# Fitting an antibody Fv to a bacterial DUF2250 protein

A surface that mixes charged and greasy side chains poses a double problem: a binder has to cover the nonpolar groups while giving a partner to any polar group it removes from water. The target here, a bacterial DUF2250 domain-containing protein, presents such a mixture across helices, loops and a strand.

Target sequence: MRKLTPSERSILDRLIFPESFDVIQEETELAYGELRDDIINLMNSRLIEVVESEQSPKNSIQWFDSDNIKESTYRITKSGIKHMKQVKR

Starting Fv: VH: QVQLQQSGPRLVRPSQTLSLTCAISGDSITSEDYYWSWIRQSPSRGLEWLGRTYAAGGVENDYAVSVKSRITVNPDTSRNQFTLQLNSVTPEDTALYYCAREVWELDIFYIDYWGQGTLVTVSS VL: QSALTQPASVSGSPGQSITISCTGTSSNKGVREAATWYQQHPDKAPKVLLYYVSKRASGVSSRFSGSKSGNTASLTISGLQAEDQADYHCSSLLNLNTWVFGGGTKLTVL

A model of the two together, with the target as the first chain:
Amino acid sequence: MRKLTPSERSILDRLIFPESFDVIQEETELAYGELRDDIINLMNSRLIEVVESEQSPKNSIQWFDSDNIKESTYRITKSGIKHMKQVKR
Amino acid sequence: QVQLQQSGPRLVRPSQTLSLTCAISGDSITSEDYYWSWIRQSPSRGLEWLGRTYAAGGVENDYAVSVKSRITVNPDTSRNQFTLQLNSVTPEDTALYYCAREVWELDIFYIDYWGQGTLVTVSS
Amino acid sequence: QSALTQPASVSGSPGQSITISCTGTSSNKGVREAATWYQQHPDKAPKVLLYYVSKRASGVSSRFSGSKSGNTASLTISGLQAEDQADYHCSSLLNLNTWVFGGGTKLTVL
Repeated sequence: MRKLTPSERSILDRLIFPESFDVIQEETELAYGELRDDIINLMNSRLIEVVESEQSPKNSIQWFDSDNIKESTYRITKSGIKHMKQVKR
Repeated sequence: QVQLQQSGPRLVRPSQTLSLTCAISGDSITSEDYYWSWIRQSPSRGLEWLGRTYAAGGVENDYAVSVKSRITVNPDTSRNQFTLQLNSVTPEDTALYYCAREVWELDIFYIDYWGQGTLVTVSS
Repeated sequence: QSALTQPASVSGSPGQSITISCTGTSSNKGVREAATWYQQHPDKAPKVLLYYVSKRASGVSSRFSGSKSGNTASLTISGLQAEDQADYHCSSLLNLNTWVFGGGTKLTVL
């Protein structure tokens, strides 16, 4: 079980409910590059996932890549919840 | 089959420490799926969440701001129970105290089992 | 941190529908996304009815339903019955680590 950085933990705390990249950035006050890198690392660890927002009811398949990271809405996964509960020890 | 059985004194003098115990049967206090909490109820304030413990793999506690300076929740894994200590009580701490189990999973956030309740009176 | 506002009392006649509101602040995403409702009969501990705004806990009648609009969650009880006379409490996450309850609503069945 890897340790979360302080910025990654701050991001996860805000993703119990779905949230867009821009709102995460505003609320955490992270620079774009730091937030982008943290999102990528959290996605790769399967601690967060891309979800459909209510404002974009489209669709069929949501694809995550570096070109649409800013346009995506994220949410914590079941693994993310468990990781948050257990990380302090 | 999960049951939460409370015990502790029902009368506490002002400035002293309120101490209650909750014994768990049918589940383990070290379960990764649950938090274990204390909630109180009074006519003037309704239900009031006080704090909780998570004891799987280590101890994590969260407390309500209103009582944070006075409250301690302690798990006892060997006895499968947890305690409430509330220091420096006043008559405003008179309430019906419940221990409870919190479900905390994705999309599932509620309290599913409650103890029987202990009415604690703070009076001289 | 934010109080949840419920009406102190509501009443209805058997067979009618009633709605109980629970309003948080605009910053309280928990009310919008995860409001929880508990029923409490006299001298009993609360019992969960709905969670995540509209999902029924196991064994809860379909007469109980939930909805949201803005910062307000609503519990609706249709086909009101005498045994529905009880206190109803809403709750939400105040933040990711703490809970808040509304002041409670006493439902009287006339």

Binder residues carry H: for the heavy chain or L: for the light chain, and target residues have no prefix. Numbering is sequential along each chain and follows no antibody scheme. All structures and binding effects are computed, not measured, and may be mistaken.

## Design 1

The edits are E to P at position H:32 and Y to Q at position H:35, both in CDR-H1. The starting Fv has no reliable placement on the target, so the old contacts are unknown. The model says the pair weakens the interface. This variant cannot be placed either, leaving the loss unexplained, and the start remains the working design.

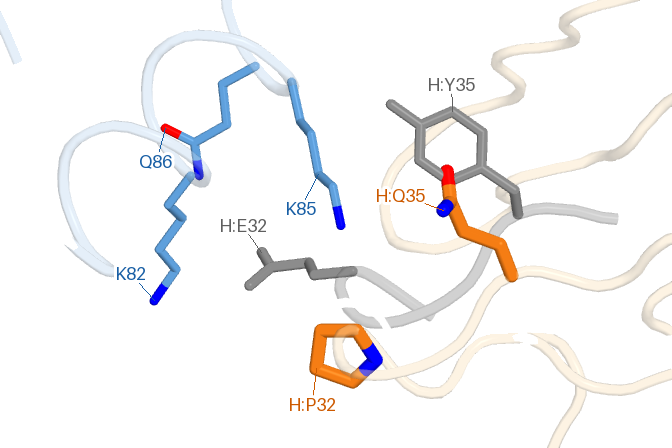
E to P at H:32 and Y to Q at H:35, with old side chains gray, new ones orange, and target K82, K85 and Q86 blue. In every panel, a dashed line is a polar contact in that particular model; the text counts only contacts that most of the models share.

## Design 2

G to W at position L:30 replaces a CDR-L1 glycine whose contacts are likewise unknown. Swapping in tryptophan is predicted to leave a weaker binder, and glycine stays. The pose is still too uncertain to supply a reason.

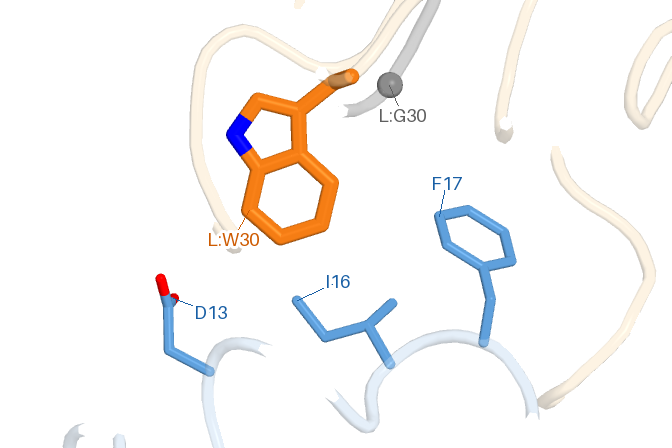
G to W at L:30 near D13, I16 and F17, with the old binder laid onto the new pose.

## Design 3

E to N at position H:60 changes a CDR-H2 glutamate with no assignable contacts. When it is introduced, the modelled complex is far tighter, and this becomes the working design. The Fv now has a credible pose, with H:N60 hydrogen-bonded to the backbone of K85. An amide can donate a hydrogen bond where a carboxylate cannot, which probably suits this target loop.

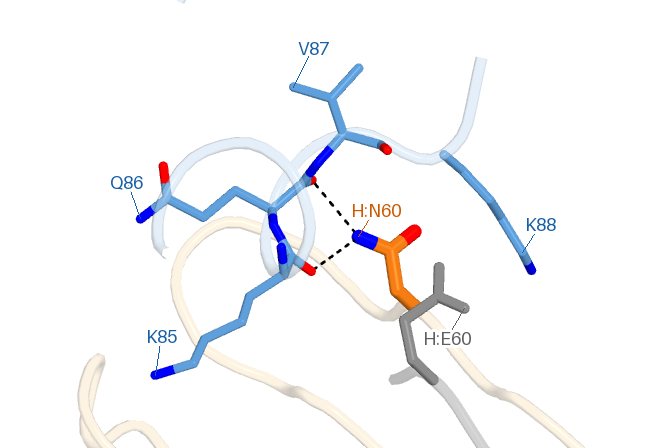
E to N at H:60 beside K85, Q86, V87 and K88.

## Design 4

Y to E at position H:54 replaces a CDR-H2 ring that rests against K85 and Q86. The predicted effect on binding is strongly unfavorable, so tyrosine stays. No dependable pose remains, suggesting that an acid near the lysine cannot substitute for the ring's broad packing surface.

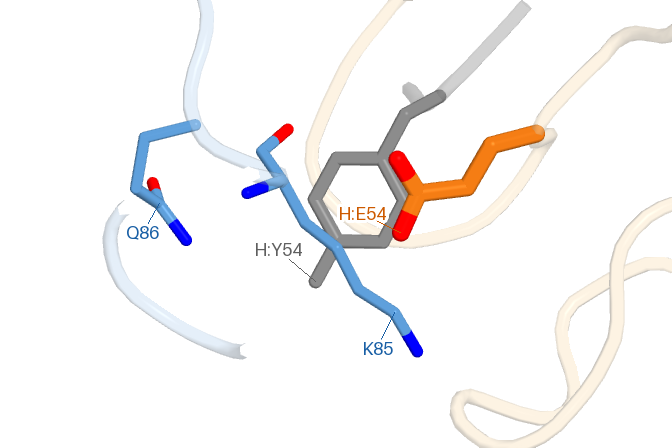
Y to E at H:54 beside K85 and Q86.

## Design 5

D to W at position H:107 changes a CDR-H3 aspartate that forms a salt bridge with R75. For predicted binding, the edit is very harmful, and it is dropped. The pose becomes uncertain; the lost charge, the added bulk or both may be responsible.

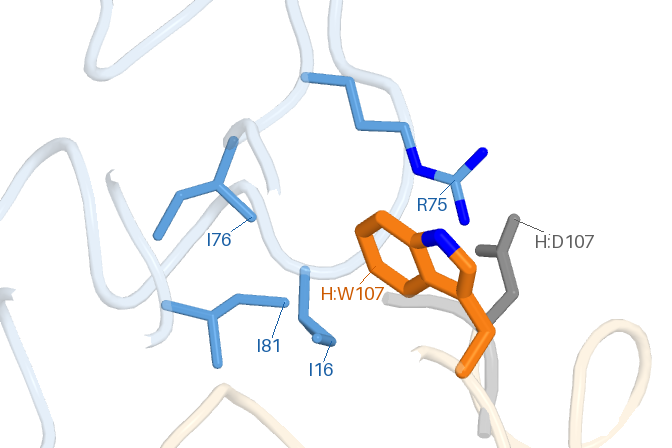
D to W at H:107 with I16, R75, I76 and I81.

## Design 6

N to V at position H:61 alters a CDR-H2 residue with no persistent target contact. For this variant, we expect binding on par with the working design, which stays unchanged. Valine finds no partner either, and L:N97 loses its packing against I16 at no apparent cost.

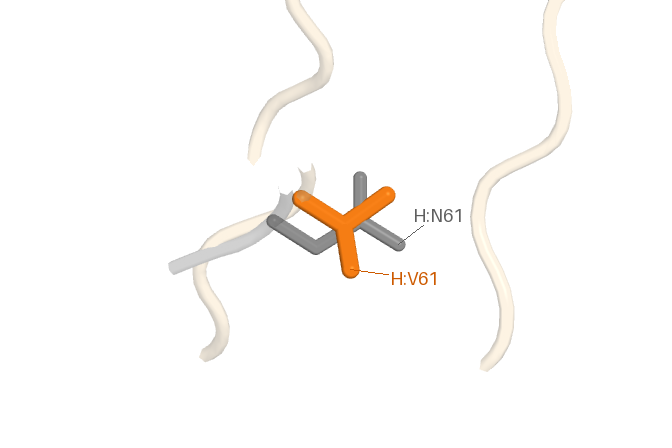
N to V at H:61, with no target residue near enough to draw.

## Design 7

L to I at position H:106 comes with N to K at position L:97. The CDR-H3 leucine lies against I76 and K78, and the CDR-L3 asparagine against I16. The model says the pair leaves the interface about as strong, and neither edit is kept.

H:I106 retains the leucine's partners and adds T77 and I81, while L:K97 sits near the equally positive K88. Extra packing may offset repulsion, or both changes may matter little.

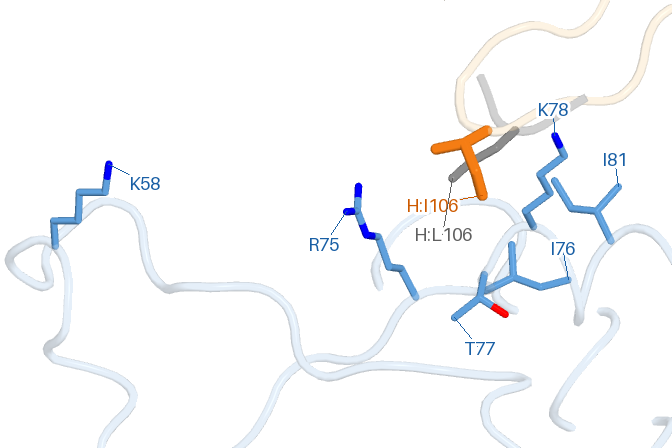
L to I at H:106 near I76, T77, K78 and I81.

## Design 8

L to G at position H:106 is paired with L to W at position L:93. The first leucine contacts I76 and K78; the second, in CDR-L3, contacts F17. Swapping in both is expected to give a far weaker binder, so the leucines stay. The Fv can no longer be placed reliably. Glycine may leave a gap and tryptophan may crowd F17, but their effects cannot be separated.

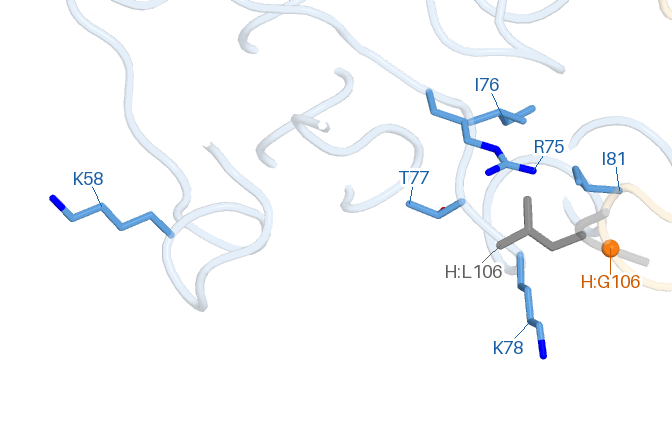
L to G at H:106 near I76, T77, K78 and I81.

## Design 9

E to D at position H:32 shortens a residue that makes a salt bridge with K82 and, through its backbone, a hydrogen bond to K85. With aspartate, the computed complex is about as tight, and glutamate stays. Both interactions survive, which likely explains the tolerance.

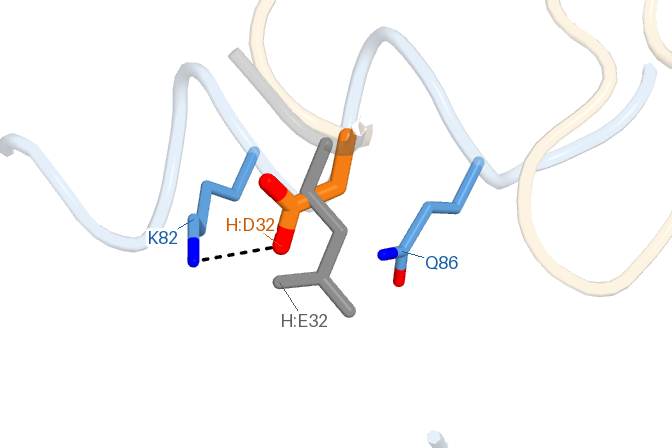
E to D at H:32 beside K82 and Q86.

## Design 10

The edits are W to L at position H:104 and L to I at position L:96. The CDR-H3 tryptophan lies against I16 and K85, and its backbone hydrogen-bonds to K85. The CDR-L3 leucine only grazes D13. The predicted effect on binding is favorable, and both edits enter the working design.

H:L104 keeps just the backbone bond. L:I96 nestles against D13, I16 and M84 and shares a main-chain hydrogen bond with D13, while H:E105 gains a salt bridge to K85. Removing the large ring may let CDR-L3 settle onto I16, though neither edit can be credited alone.

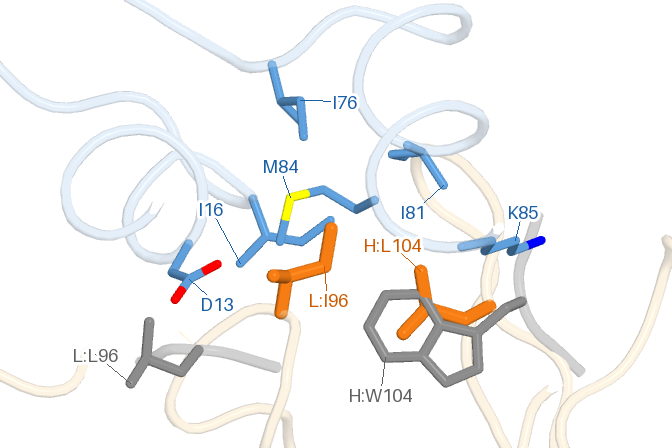
L to I at L:96 and W to L at H:104 near D13, I16, M84 and K85, with the old binder laid onto the new pose.

## Design 11

E to Q at position H:32 neutralizes a glutamate that now only brushes K85 and Q86. For modelled binding, the edit is essentially inconsequential, and it is not kept. Glutamine makes the same faint contacts, so the charge seems dispensable in this pose.

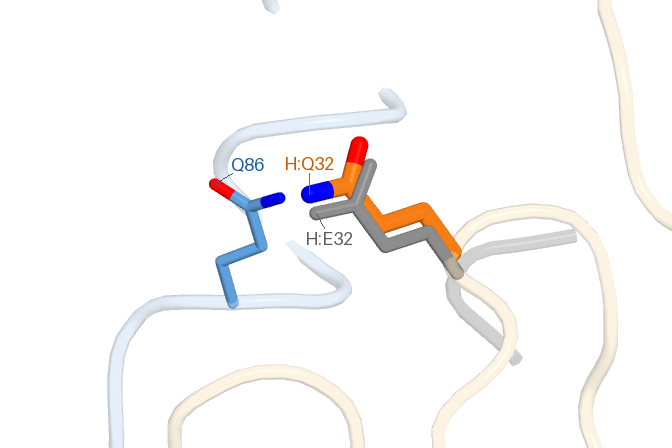
E to Q at H:32 beside Q86.

## Design 12

N to R at position L:95 lengthens a CDR-L3 residue that hardly reaches D13 and I16. We expect this variant to bind more strongly, and it becomes the working design.

L:R95 lies along D13 and R14 and forms a salt bridge with D13, which plausibly outweighs repulsion from R14. Elsewhere, H:N60 gains hydrogen bonds to K88 and the Q86 backbone, while H:D62 loses a salt bridge with R89, so the effect may not be purely local.

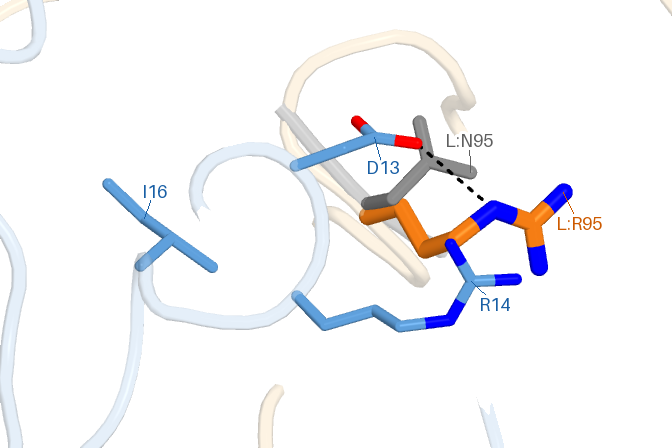
N to R at L:95 beside D13, R14 and I16.

## Design 13

K to H at position L:29 accompanies I to N at position L:96. The CDR-L1 lysine touches F17, hydrogen-bonds to the P18 backbone and pairs with E19. The isoleucine contacts D13, I16, I76 and M84, with its backbone bonded to D13. The model says the pair greatly weakens the interface, and both edits are dropped.

The pose shifts: L:H29 holds no lasting contact, and L:N96 merely skims R89. Losing a salt bridge and a nonpolar anchor together is a likely cause.

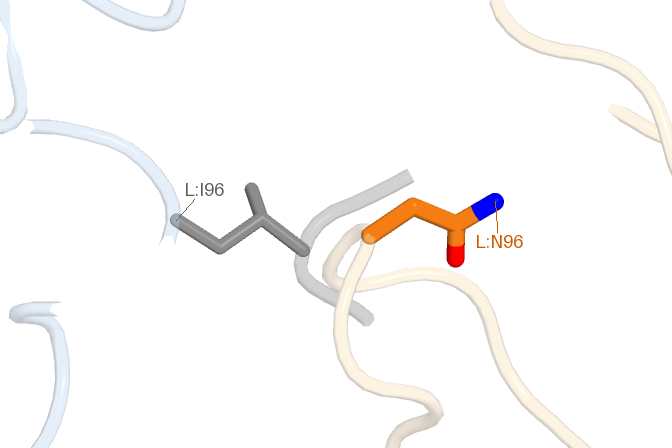
I to N at L:96, with the old binder laid onto the new pose and no target residue near enough to draw.

## Design 14

R to K at position L:32 changes a CDR-L1 residue without a stable target partner. Swapping in lysine is predicted to leave about as good a binder, and arginine stays. Lysine keeps the charge and also goes unpartnered, which probably explains the indifference.

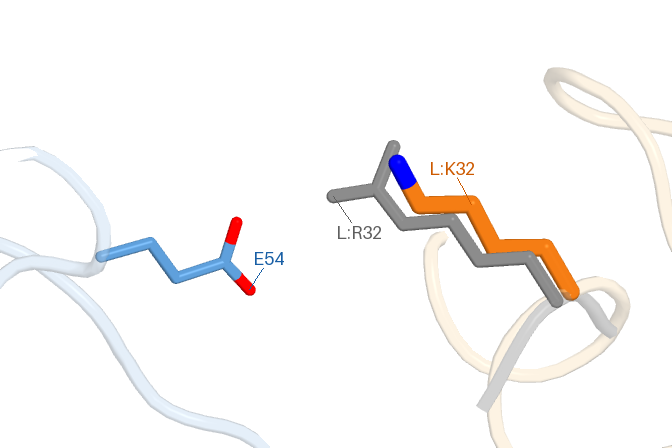
R to K at L:32 with E54.

## Design 15

I to N at position L:96 now comes alone, replacing the side chain seated against D13, I16, I76 and M84. When it is introduced, the computed complex is weaker, so isoleucine stays.

L:N96 leaves that patch, and its backbone hydrogen-bonds to R89 instead. A polar amide presumably fits poorly among isoleucines and methionine. The loss is smaller than in design 13, suggesting that the L:29 edit adds to the damage there.

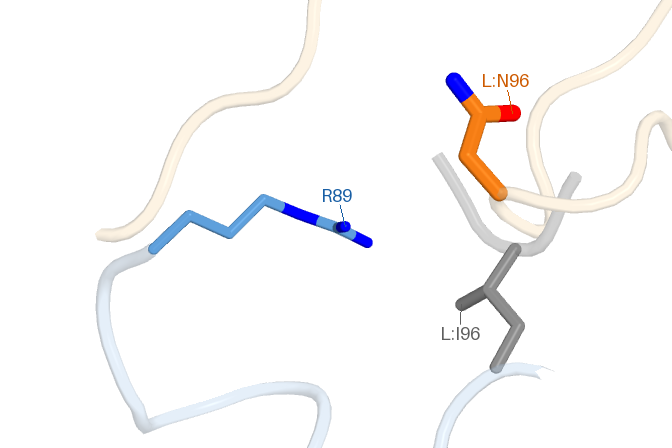
I to N at L:96 near R89, with the old binder laid onto the new pose.

## Design 16

N to T at position H:60 replaces an asparagine that hydrogen-bonds to K88 and the backbone of M84, K85 and Q86, while lying against K85, Q86 and K88. The predicted effect on binding is unfavorable, and asparagine stays.

H:T60 bonds to the backbone of K85, Q86 and V87, but loses the packing and the bonds to M84 and K88. Its hydroxyl can still donate, yet the short, branched side chain seems to fit the loop less fully.

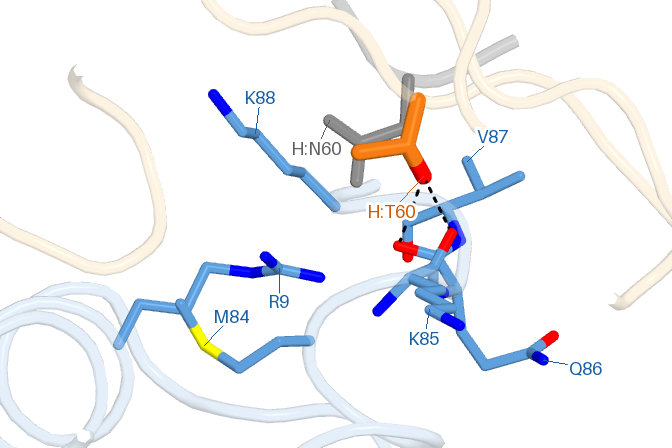
N to T at H:60 with M84, K85, Q86, V87 and K88.

## What the target wants

Design 12 ranks highest, with predicted binding far better than the start's and a confidently modelled interface. It differs from the start by H:N60, H:L104, L:R95 and L:I96.

Final Fv: VH: QVQLQQSGPRLVRPSQTLSLTCAISGDSITSEDYYWSWIRQSPSRGLEWLGRTYAAGGVNNDYAVSVKSRITVNPDTSRNQFTLQLNSVTPEDTALYYCAREVLELDIFYIDYWGQGTLVTVSS VL: QSALTQPASVSGSPGQSITISCTGTSSNKGVREAATWYQQHPDKAPKVLLYYVSKRASGVSSRFSGSKSGNTASLTISGLQAEDQADYHCSSLLRINTWVFGGGTKLTVL

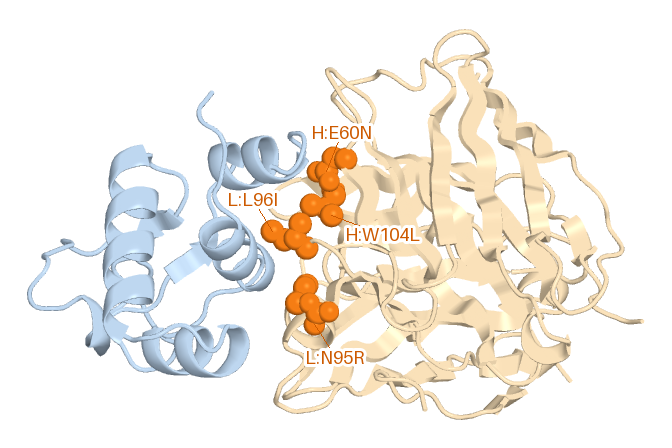
The final complex, with the target pale blue, the binder pale orange and side chains that differ from the start as orange spheres.

Along M84 to K88, the predictions favor a neutral amide at H:60 to engage the target backbone and an aromatic ring at H:54 against K85. The acids H:E105 and H:D62 pair with K85 and K88, though neither is tested by an edit.

Around D13 and I16, they favor arginine at L:95 and a branched nonpolar side chain at L:96, adopted together with leucine at H:104. They also support keeping aspartate at H:107. Paired edits give softer support for leucine or isoleucine at H:106, leucine at L:93 and lysine at L:29, opposite E19.

The predictions disfavor glutamate at H:54 or H:60, threonine at H:60, tryptophan at H:107 and asparagine at L:96. Conservative edits at H:32 and L:32, like valine at H:61, make little difference to expected binding.